# Fitting a nanobody to a helical face of FtrA

The surface in question lies on the transcriptional activator FtrA from Cytophagales. It is mostly helical and mixes greasy side chains with polar ones, including positively charged lysines. The binder is a nanobody that reaches this surface with three loops, CDR1, CDR2 and CDR3.

Target sequence: MVVKERLRRAGLQVVHVELGYAEIVQPARLDTARIRKALEAVGFEYIQGKDEITLEKIRTALLDYIHQLENGSNETLSIYLSQSLGINYTCLSRLFSKAKHISIQKYLVLQKIERVKELLEYGELTLSQIAARLGYSSVHYLSTQFKSVTGKSVSEYKALQKPNRKFLDQL

Starting nanobody: EVQLVESGGGLVQAGGSLRLSCAASGSISDALIMGWYRQAPGKQRVVVASIGYVGTTEYSNSVKGRFTISRDNAKNTVYLQMNSLKPEDTAVYYCWLMDFSDKEYWGQGTQVTVSS

The two are predicted to dock like this:
Amino acid sequence: MVVKERLRRAGLQVVHVELGYAEIVQPARLDTARIRKALEAVGFEYIQGKDEITLEKIRTALLDYIHQLENGSNETLSIYLSQSLGINYTCLSRLFSKAKHISIQKYLVLQKIERVKELLEYGELTLSQIAARLGYSSVHYLSTQFKSVTGKSVSEYKALQKPNRKFLDQL
Amino acid sequence: EVQLVESGGGLVQAGGSLRLSCAASGSISDALIMGWYRQAPGKQRVVVASIGYVGTTEYSNSVKGRFTISRDNAKNTVYLQMNSLKPEDTAVYYCWLMDFSDKEYWGQGTQVTVSS
Repeated sequence: MVVKERLRRAGLQVVHVELGYAEIVQPARLDTARIRKALEAVGFEYIQGKDEITLEKIRTALLDYIHQLENGSNETLSIYLSQSLGINYTCLSRLFSKAKHISIQKYLVLQKIERVKELLEYGELTLSQIAARLGYSSVHYLSTQFKSVTGKSVSEYKALQKPNRKFLDQL
Repeated sequence: EVQLVESGGGLVQAGGSLRLSCAASGSISDALIMGWYRQAPGKQRVVVASIGYVGTTEYSNSVKGRFTISRDNAKNTVYLQMNSLKPEDTAVYYCWLMDFSDKEYWGQGTQVTVSS
């Protein structure tokens, strides 16, 4: 992978690479400017400290959780996060809220609504099917969240939407 | 838990104005939707106005153009500005909040009385 090779050429010992972050062995002399330059050259941000790494793991796990819901998972958010990160949910929630100024649950809803928009653009699922796949207890709750977050009803959003896969294909 | 406390009710003459306030124990930036319901004597509790996360408002037909809902996140407060009041607006007004987990919270209610 090009990212891993570029980090190694910058003199970093790579432990793990995922989409959006990498773990490195902390060098004996920490040069944050050099590390930041190397990561930014490949489109990564330098993340210092255990709390900052944990925050990125929370964000990634929330996106993975949405994917697991679409694959039929029935796990609650709190169980999924605590098991995935090995940290008590209350601690994760407190850390996330303090650092991001938004609750984990609010962030999850915002990400779910982005996924709802994508599924509506594909046009293959009914709103009821979307609600079921994303773990909404009813179409009513999905509709309420959608309108509250986007400012438009699902019907208004669909009416403004042309069937348009080119945005996703071009990006 | 979120606790809601209404204030600003009272007696007012027809054509007058009142401003109801609803103070929340937690940050209302975590509210998905907030609103006001009212219950007239012998009637069911009905929605008056609501405000969503991005500020989208809705009003019942009976209050459109006369009432304005707003929120102030710095004060953790939601307001209902009631203008051009009519005797039929007489009711107990309840603050209502739904959080991002679809849990609902209700205030104790505040009396509004509009005399002719």

Residues are numbered sequentially along each chain, not by an antibody scheme. Every structure and outcome here comes from computer prediction, and none from an experiment.

At the start, the binder's L32 and I33 in CDR1 rest on the target helix carrying T144, Q145 and S148. In CDR2, Y53 lies against the target's K106, L110 and S148, V54 meets V149, and E58 pairs with K147. In CDR3, M98 touches the target's Y141, and F100 covers K106 and V109. Each round edits the binder and compares the result with the reference, the best design so far.

## The contacts at K147 and Q145

Does E58->S raise, lower or preserve binding to the target? It is predicted to lower it, so the starting design remains the reference. The CDR2 glutamate lies against the target's K147 and forms a salt bridge with it, whereas the serine variant has no reliable pose. Serine is short and uncharged, and in this starting context the charge pair may help hold the loop in place.

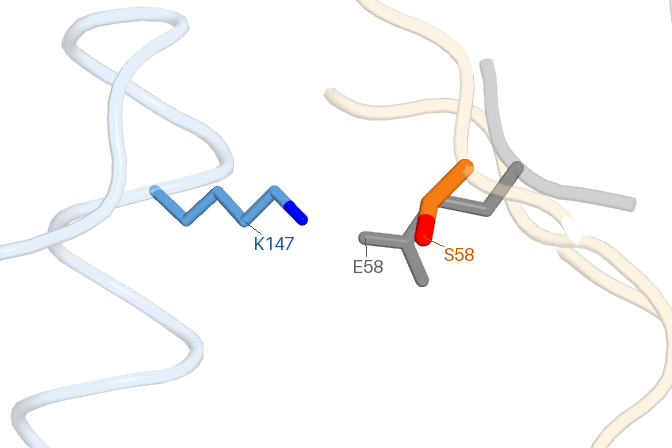
E58->S is shown beside the target's K147, with the old side chain gray, the new one orange and target residues blue. Throughout, dashed lines are the polar contacts of just the one model drawn; the text goes by what most predictions agree on, which may be fewer bonds.

Does D102->N make the binder less effective? No, it is predicted to be more effective, and this variant becomes the reference. The CDR3 aspartate only grazes the target's Y141 and Q145, while asparagine settles against Y141 and hydrogen bonds to Q145. A neutral amide of similar size, able to donate as well as accept hydrogen bonds, plausibly suits these uncharged neighbours better.

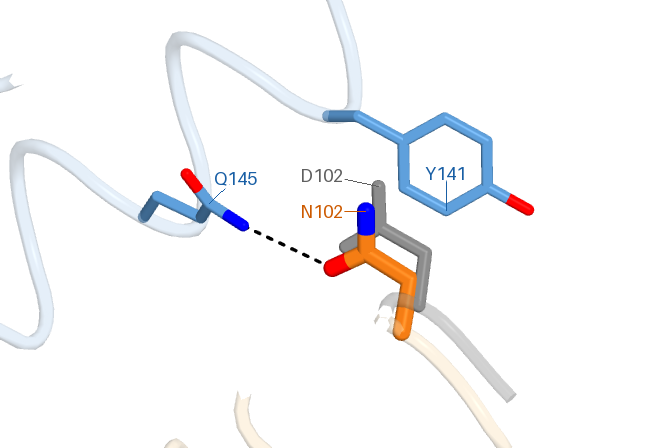
D102->N is shown with the target's Y141 and Q145.

## CDR1 and CDR2 around S148

What happens to binding with I33->V/G52->A/V54->N? It likely goes up, and all three edits enter the reference. Position 33 stays at the fringe, while the new methyl group of A52 rests on the target's S148. N54 gives up valine's backbone hydrogen bond to S148 and most of its contact with V149.

The changes spread further. The binder's S29 and D30 lose their polar links to K106, and Y53 its backbone bond to S148. In exchange, M98 gains contact with the target's T144, F100 reaches Q105, and E104 hydrogen bonds to Y141. A better seated CDR3 may outweigh the losses, but no single edit can take the credit.

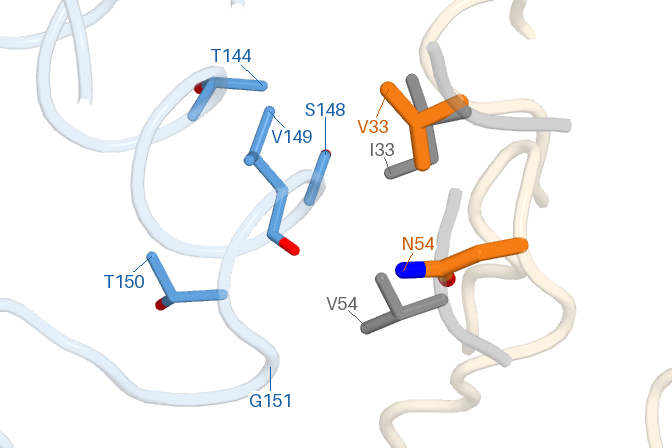
V54->N and I33->V are shown with the target's T144, S148, V149, T150 and G151.

In what direction, if any, would V33->A/A52->Y/E58->M move binding? Sharply downward in the prediction, so the reference stays. A33 hardly reaches the target, Y52 spreads across T144, K147 and S148, and M58 loses the salt bridge to K147. New polar contacts appear elsewhere, but the binder's Y53 leaves V149, and the hydrogen bonds from N102 to Q145 and E104 to Y141 disappear. The bulky tyrosine may disturb the fit, though the other edits could contribute.

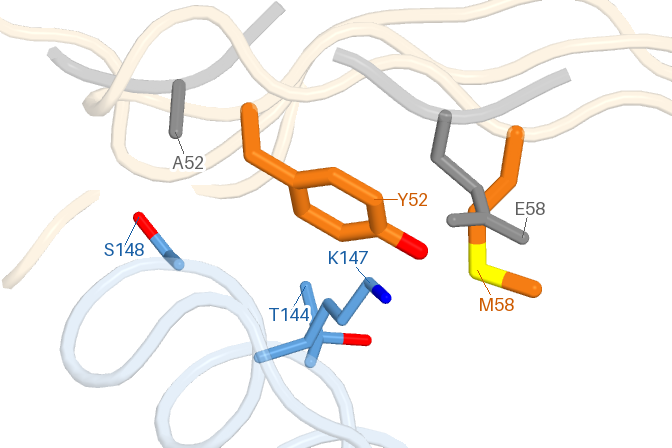
A52->Y and E58->M are shown with the target's T144, K147 and S148.

## Side chains facing K106 and Y141

Does Y53->L/E104->V strengthen, weaken or maintain binding? It is predicted to weaken it greatly, and neither edit is kept. In the reference, the binder's Y53 lies on the target's K106 and V149, while E104 touches and hydrogen bonds to Y141. The variant cannot be placed with confidence. Leucine lacks a flat ring and valine cannot make that side-chain bond, so either loss could matter.

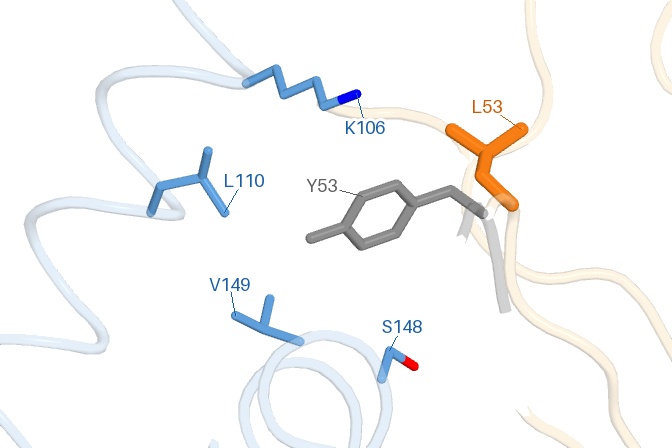
Y53->L is shown with the target's K106, L110, S148 and V149, with the variant laid onto the earlier design's pose.

Is the binder less effective after L32->F/Y53->S? Yes, the prediction is far worse, and the reference holds. The binder's L32 had rested on the target's Q145 and S148, and Y53 on K106 and V149, but now no dependable pose emerges. Phenylalanine might crowd the helix, while serine removes most of the surface that position 53 offers.

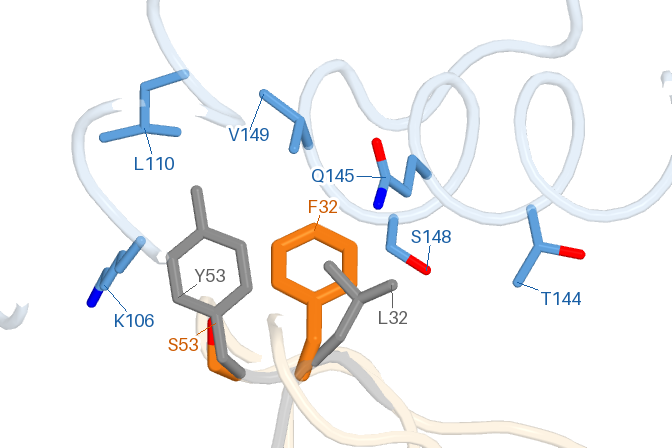
L32->F and Y53->S, laid onto the earlier design's pose, are shown with the target's K106, L110, T144, Q145, S148 and V149.

What becomes of binding in the Y53->F/N102->P/E104->R variant? It likely falls a long way, and the edits are dropped. With the pose uncertain, only the chemistry offers clues. Phenylalanine keeps the ring that faced the target's K106 and V149. Proline, however, removes the amide that bonded to Q145 and constrains the CDR3 backbone, and arginine reverses the charge beside Y141.

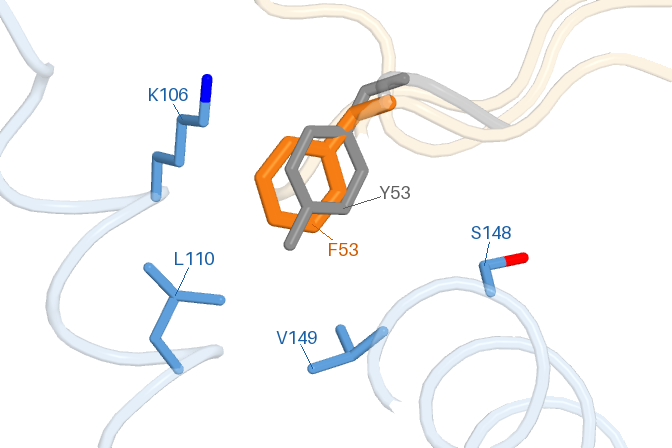
Y53->F is shown with the target's K106, L110, S148 and V149.

Which way, if at all, would A52->S/F100->Y/E104->I shift binding? Steeply downward, by prediction, leaving the reference unchanged. No trustworthy pose is found. The edits add hydroxyl groups where the binder's A52 met the target's S148 and where F100 met Q105, K106 and V109, and they remove the hydrogen bond to Y141. Burying a hydroxyl without a partner can be costly, but these effects cannot be separated.

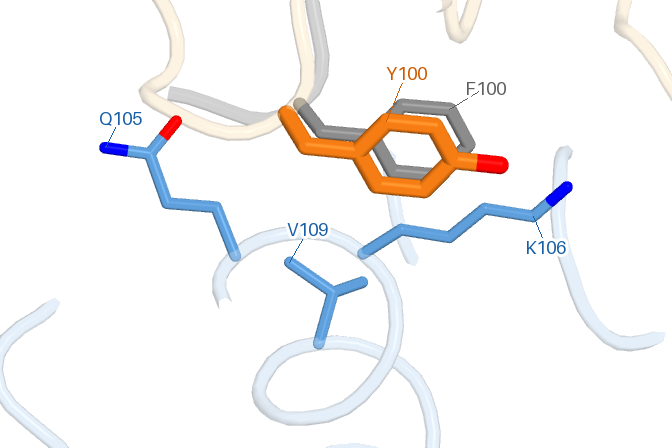
F100->Y is shown with the target's Q105, K106 and V109.

## Along the CDR3 loop

Does F100->E/N102->Q raise, lower or preserve binding? It is expected to lower it severely, so the reference stands. The variant has no settled position on the target. Glutamate might seem a good partner for the target's K106, but it is a poor substitute for a ring lying on V109 and the lysine's hydrocarbon stem. Glutamine also lengthens the side chain that bonded to Q145.

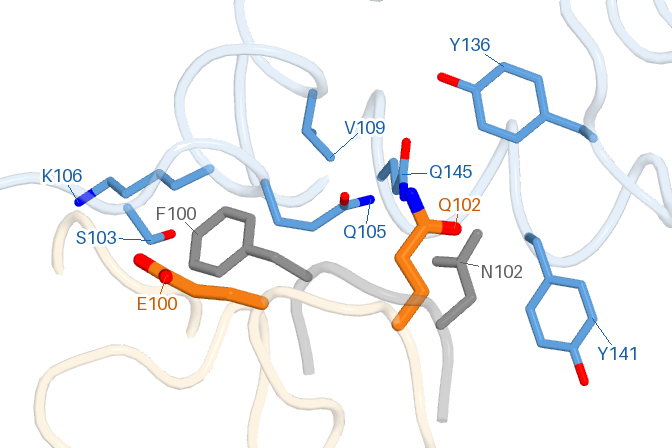
F100->E and N102->Q, laid onto the earlier design's pose, are shown with the target's S103, Q105, K106, V109, Y136, Y141 and Q145.

Does Y53->F/F100->S/N102->D leave the binder less effective? Yes, far less in the prediction, and nothing is carried forward. The pose is again unreliable. Position 53 keeps a ring, but serine strips away the one covering the target's Q105, K106 and V109, and aspartate restores a charge beside Y141 and Q145. Both CDR3 edits are plausible causes.

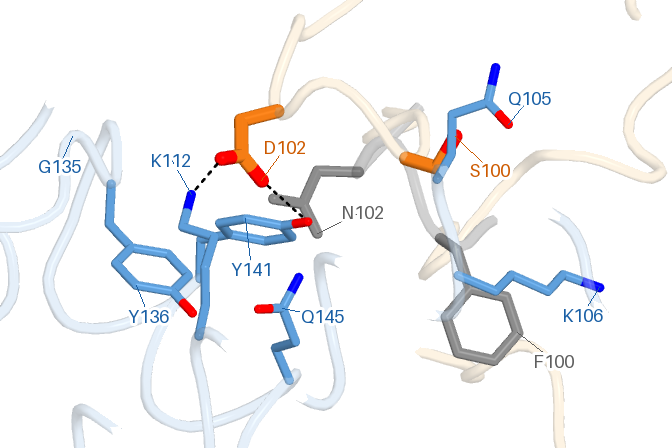
F100->S and N102->D are shown with the target's Q105, K106, K112, G135, Y136, Y141 and Q145.

What happens to binding with N102->D alone? It likely goes down, so asparagine stays in the reference. Aspartate still touches the target's Y141 and bonds to Q145, and it adds a backbone hydrogen bond to Y141. The binder's E104 trades its bond to Y141 for one to H140, and W96 gains contact with T144. These contacts do not readily explain the decline, but it agrees with the earlier preference for a neutral residue here.

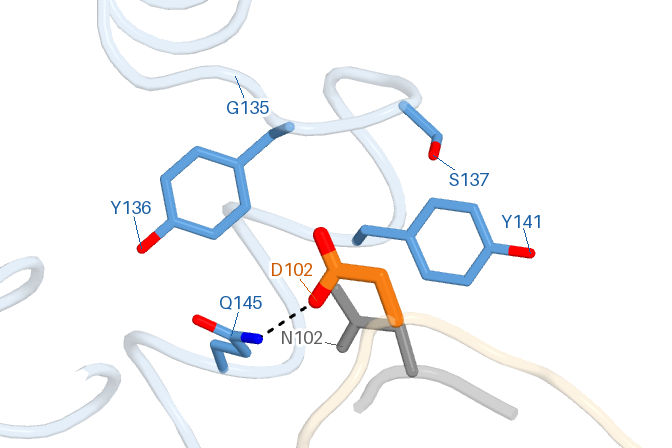
N102->D is shown with the target's G135, Y136, S137, Y141 and Q145.

In what direction, if any, would Y53->F/N102->D/E104->M take binding? Far downward in the model, and the reference is retained. No pose is convincing. Aspartate alone was less damaging, which suggests that the other edits add to the cost. Methionine cannot reproduce the glutamate's hydrogen bond to the target's Y141, although this round does not isolate that loss from the ring edit.

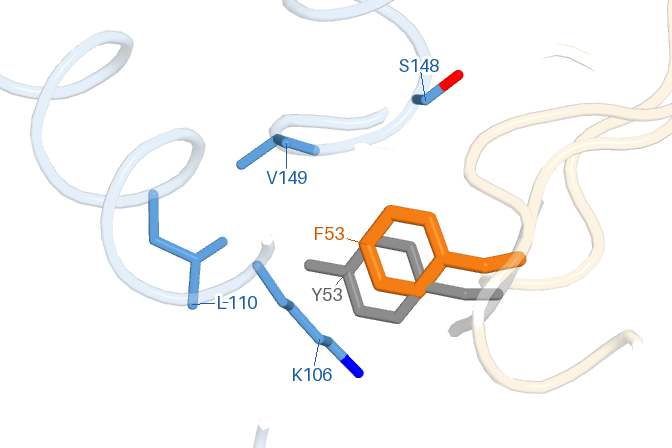
Y53->F is shown with the target's K106, L110, S148 and V149.

Does N54->Y/S101->R improve, reduce or preserve binding? It is predicted to reduce it heavily, and both edits are discarded. The binder's N54 only brushes the target's S148 and V149, and S101 only brushes Q105, yet the variant loses any clear pose. Lightly engaged positions may still lack room for large side chains, and arginine may also be unwelcome on a lysine-bearing surface.

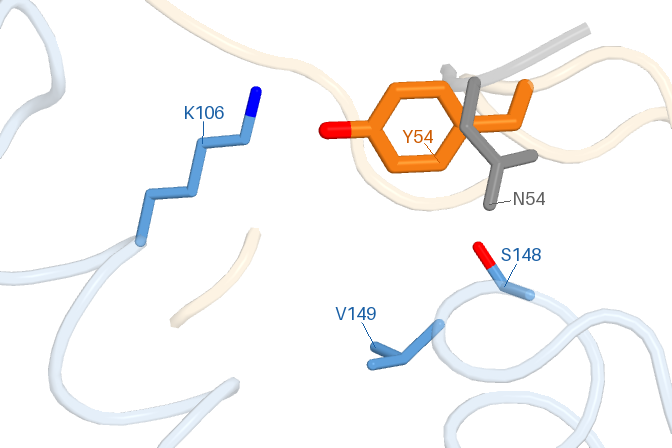
N54->Y is shown with the target's K106, S148 and V149.

Does F100->G render the binder less effective? Yes, it is predicted to be much less effective, so the reference keeps F100. Glycine leaves no side chain to cover the target's Q105, K106 and V109, and the complex is no longer modelled with confidence. This single edit suggests that the phenylalanine is an anchor, though added loop flexibility could also play a part.

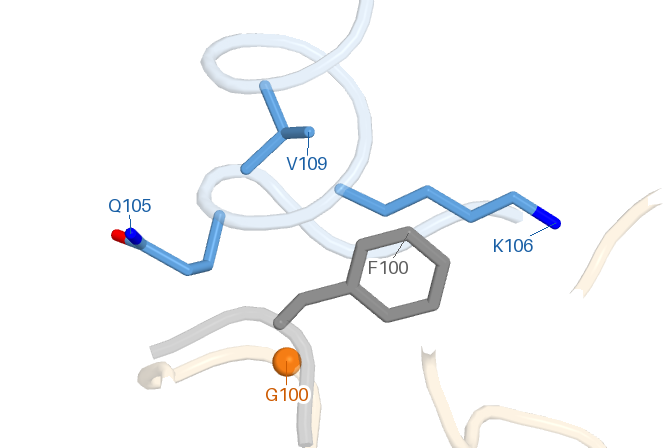
F100->G, laid onto the earlier design's pose, is shown with the target's Q105, K106 and V109.

## CDR2 and the Y141–Q145 patch

What happens to binding in the A52->T/Y53->F/N102->G variant? It likely drops steeply, and the reference is unchanged. T52 still rests on the target's S148, but F53 keeps V149 without K106. G102 offers a backbone bond to Y141 and loses the bond to Q145. The binder's L32 gains T144, while E58, F100 and E104 each lose an interaction, suggesting a looser fit across both loops.

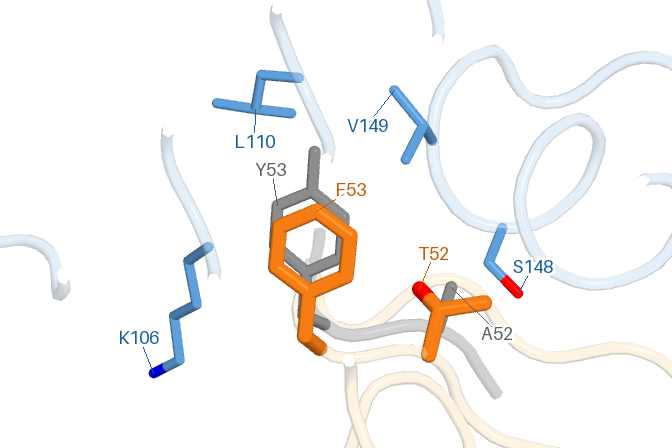
Y53->F and A52->T are shown with the target's K106, L110, S148 and V149.

Which way, if any, would Y53->F/E58->S move binding? Upward, according to the prediction, and the pair joins the reference. F53 lies on the target's K106 and V149 just as tyrosine did, so the hydroxyl appears dispensable. S58 replaces the salt bridge to K147 with a hydrogen bond.

Both edits have appeared in poorer designs. However, Y53->F always came with a change at N102, and E58->S was tried before the surrounding residues changed. Context seems to matter, and the gain cannot be assigned to either edit alone.

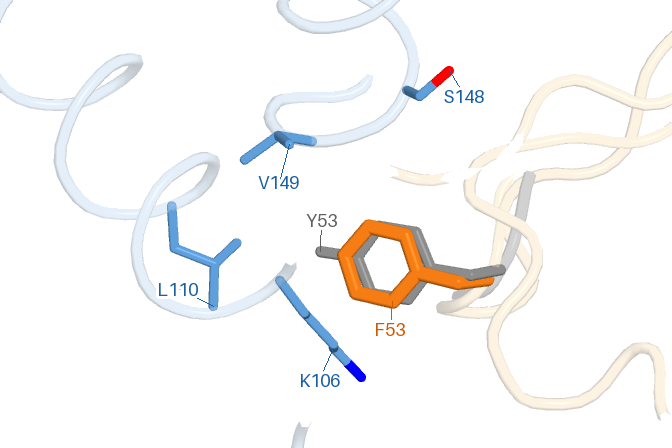
Y53->F is shown with the target's K106, L110, S148 and V149.

Does N102->L raise, lower or preserve binding? It is predicted to lower it greatly, so the reference keeps asparagine. Leucine lies against the target's Y141 and Q145 but cannot form the side-chain hydrogen bond to Q145. The pose shifts, and the binder's F100 loses contact with Q105. Similar bulk is apparently not enough without the polar amide.

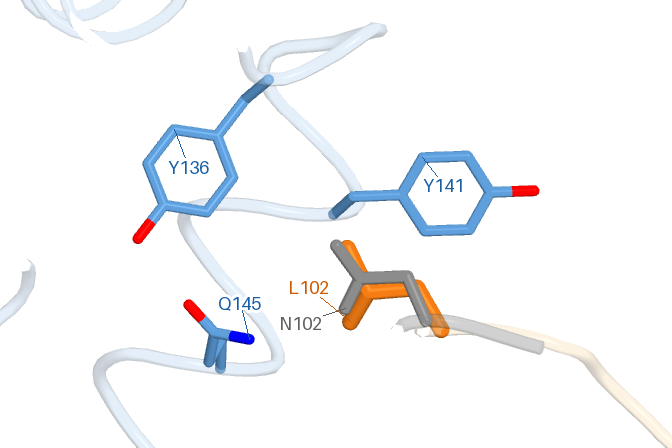
N102->L is shown with the target's Y136, Y141 and Q145.

## What this surface asks of a binder

The best design overall carries I33->V/G52->A/Y53->F/V54->N/E58->S/D102->N. Its interface is modelled with confidence, and it is predicted to bind far better than the starting nanobody.

Final nanobody: EVQLVESGGGLVQAGGSLRLSCAASGSISDALVMGWYRQAPGKQRVVVASIAFNGTTSYSNSVKGRFTISRDNAKNTVYLQMNSLKPEDTAVYYCWLMDFSNKEYWGQGTQVTVSS

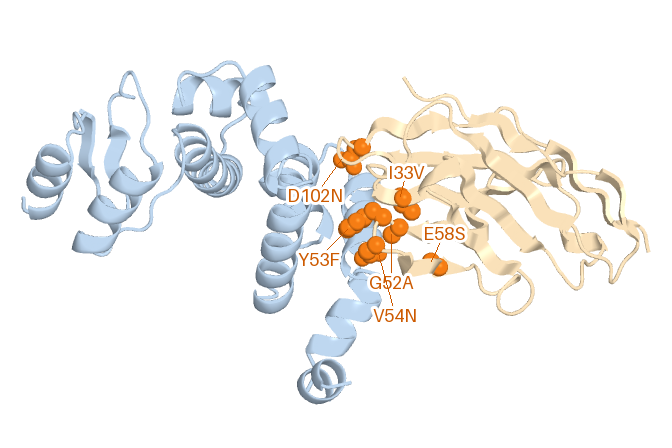
The whole final complex is shown with the target pale blue, the binder pale orange and the side chains that differ from the start as orange spheres.

The predictions favor an aromatic ring on each side of the target's K106: the binder's F100, which also covers Q105 and V109, and F53, which reaches V149. At position 102 they favor asparagine, lying on Y141 and hydrogen bonding to Q145. Single edits give the firmest support for F100 and N102.

Around these, the favored design keeps L32 on the target's Q145 and S148, a small A52 on S148, W96 and M98 on T144, and M98 and E104 on Y141. The target's K147 does not appear to require an opposite charge, since S58 serves in the final context.

The predictions argue against removing the ring at binder position 100 or placing an acidic or greasy side chain at 102. More tentatively, because these edits came in groups, they discourage losing the ring at 53, replacing E104, or adding bulk at 32, 52, 54 and 101.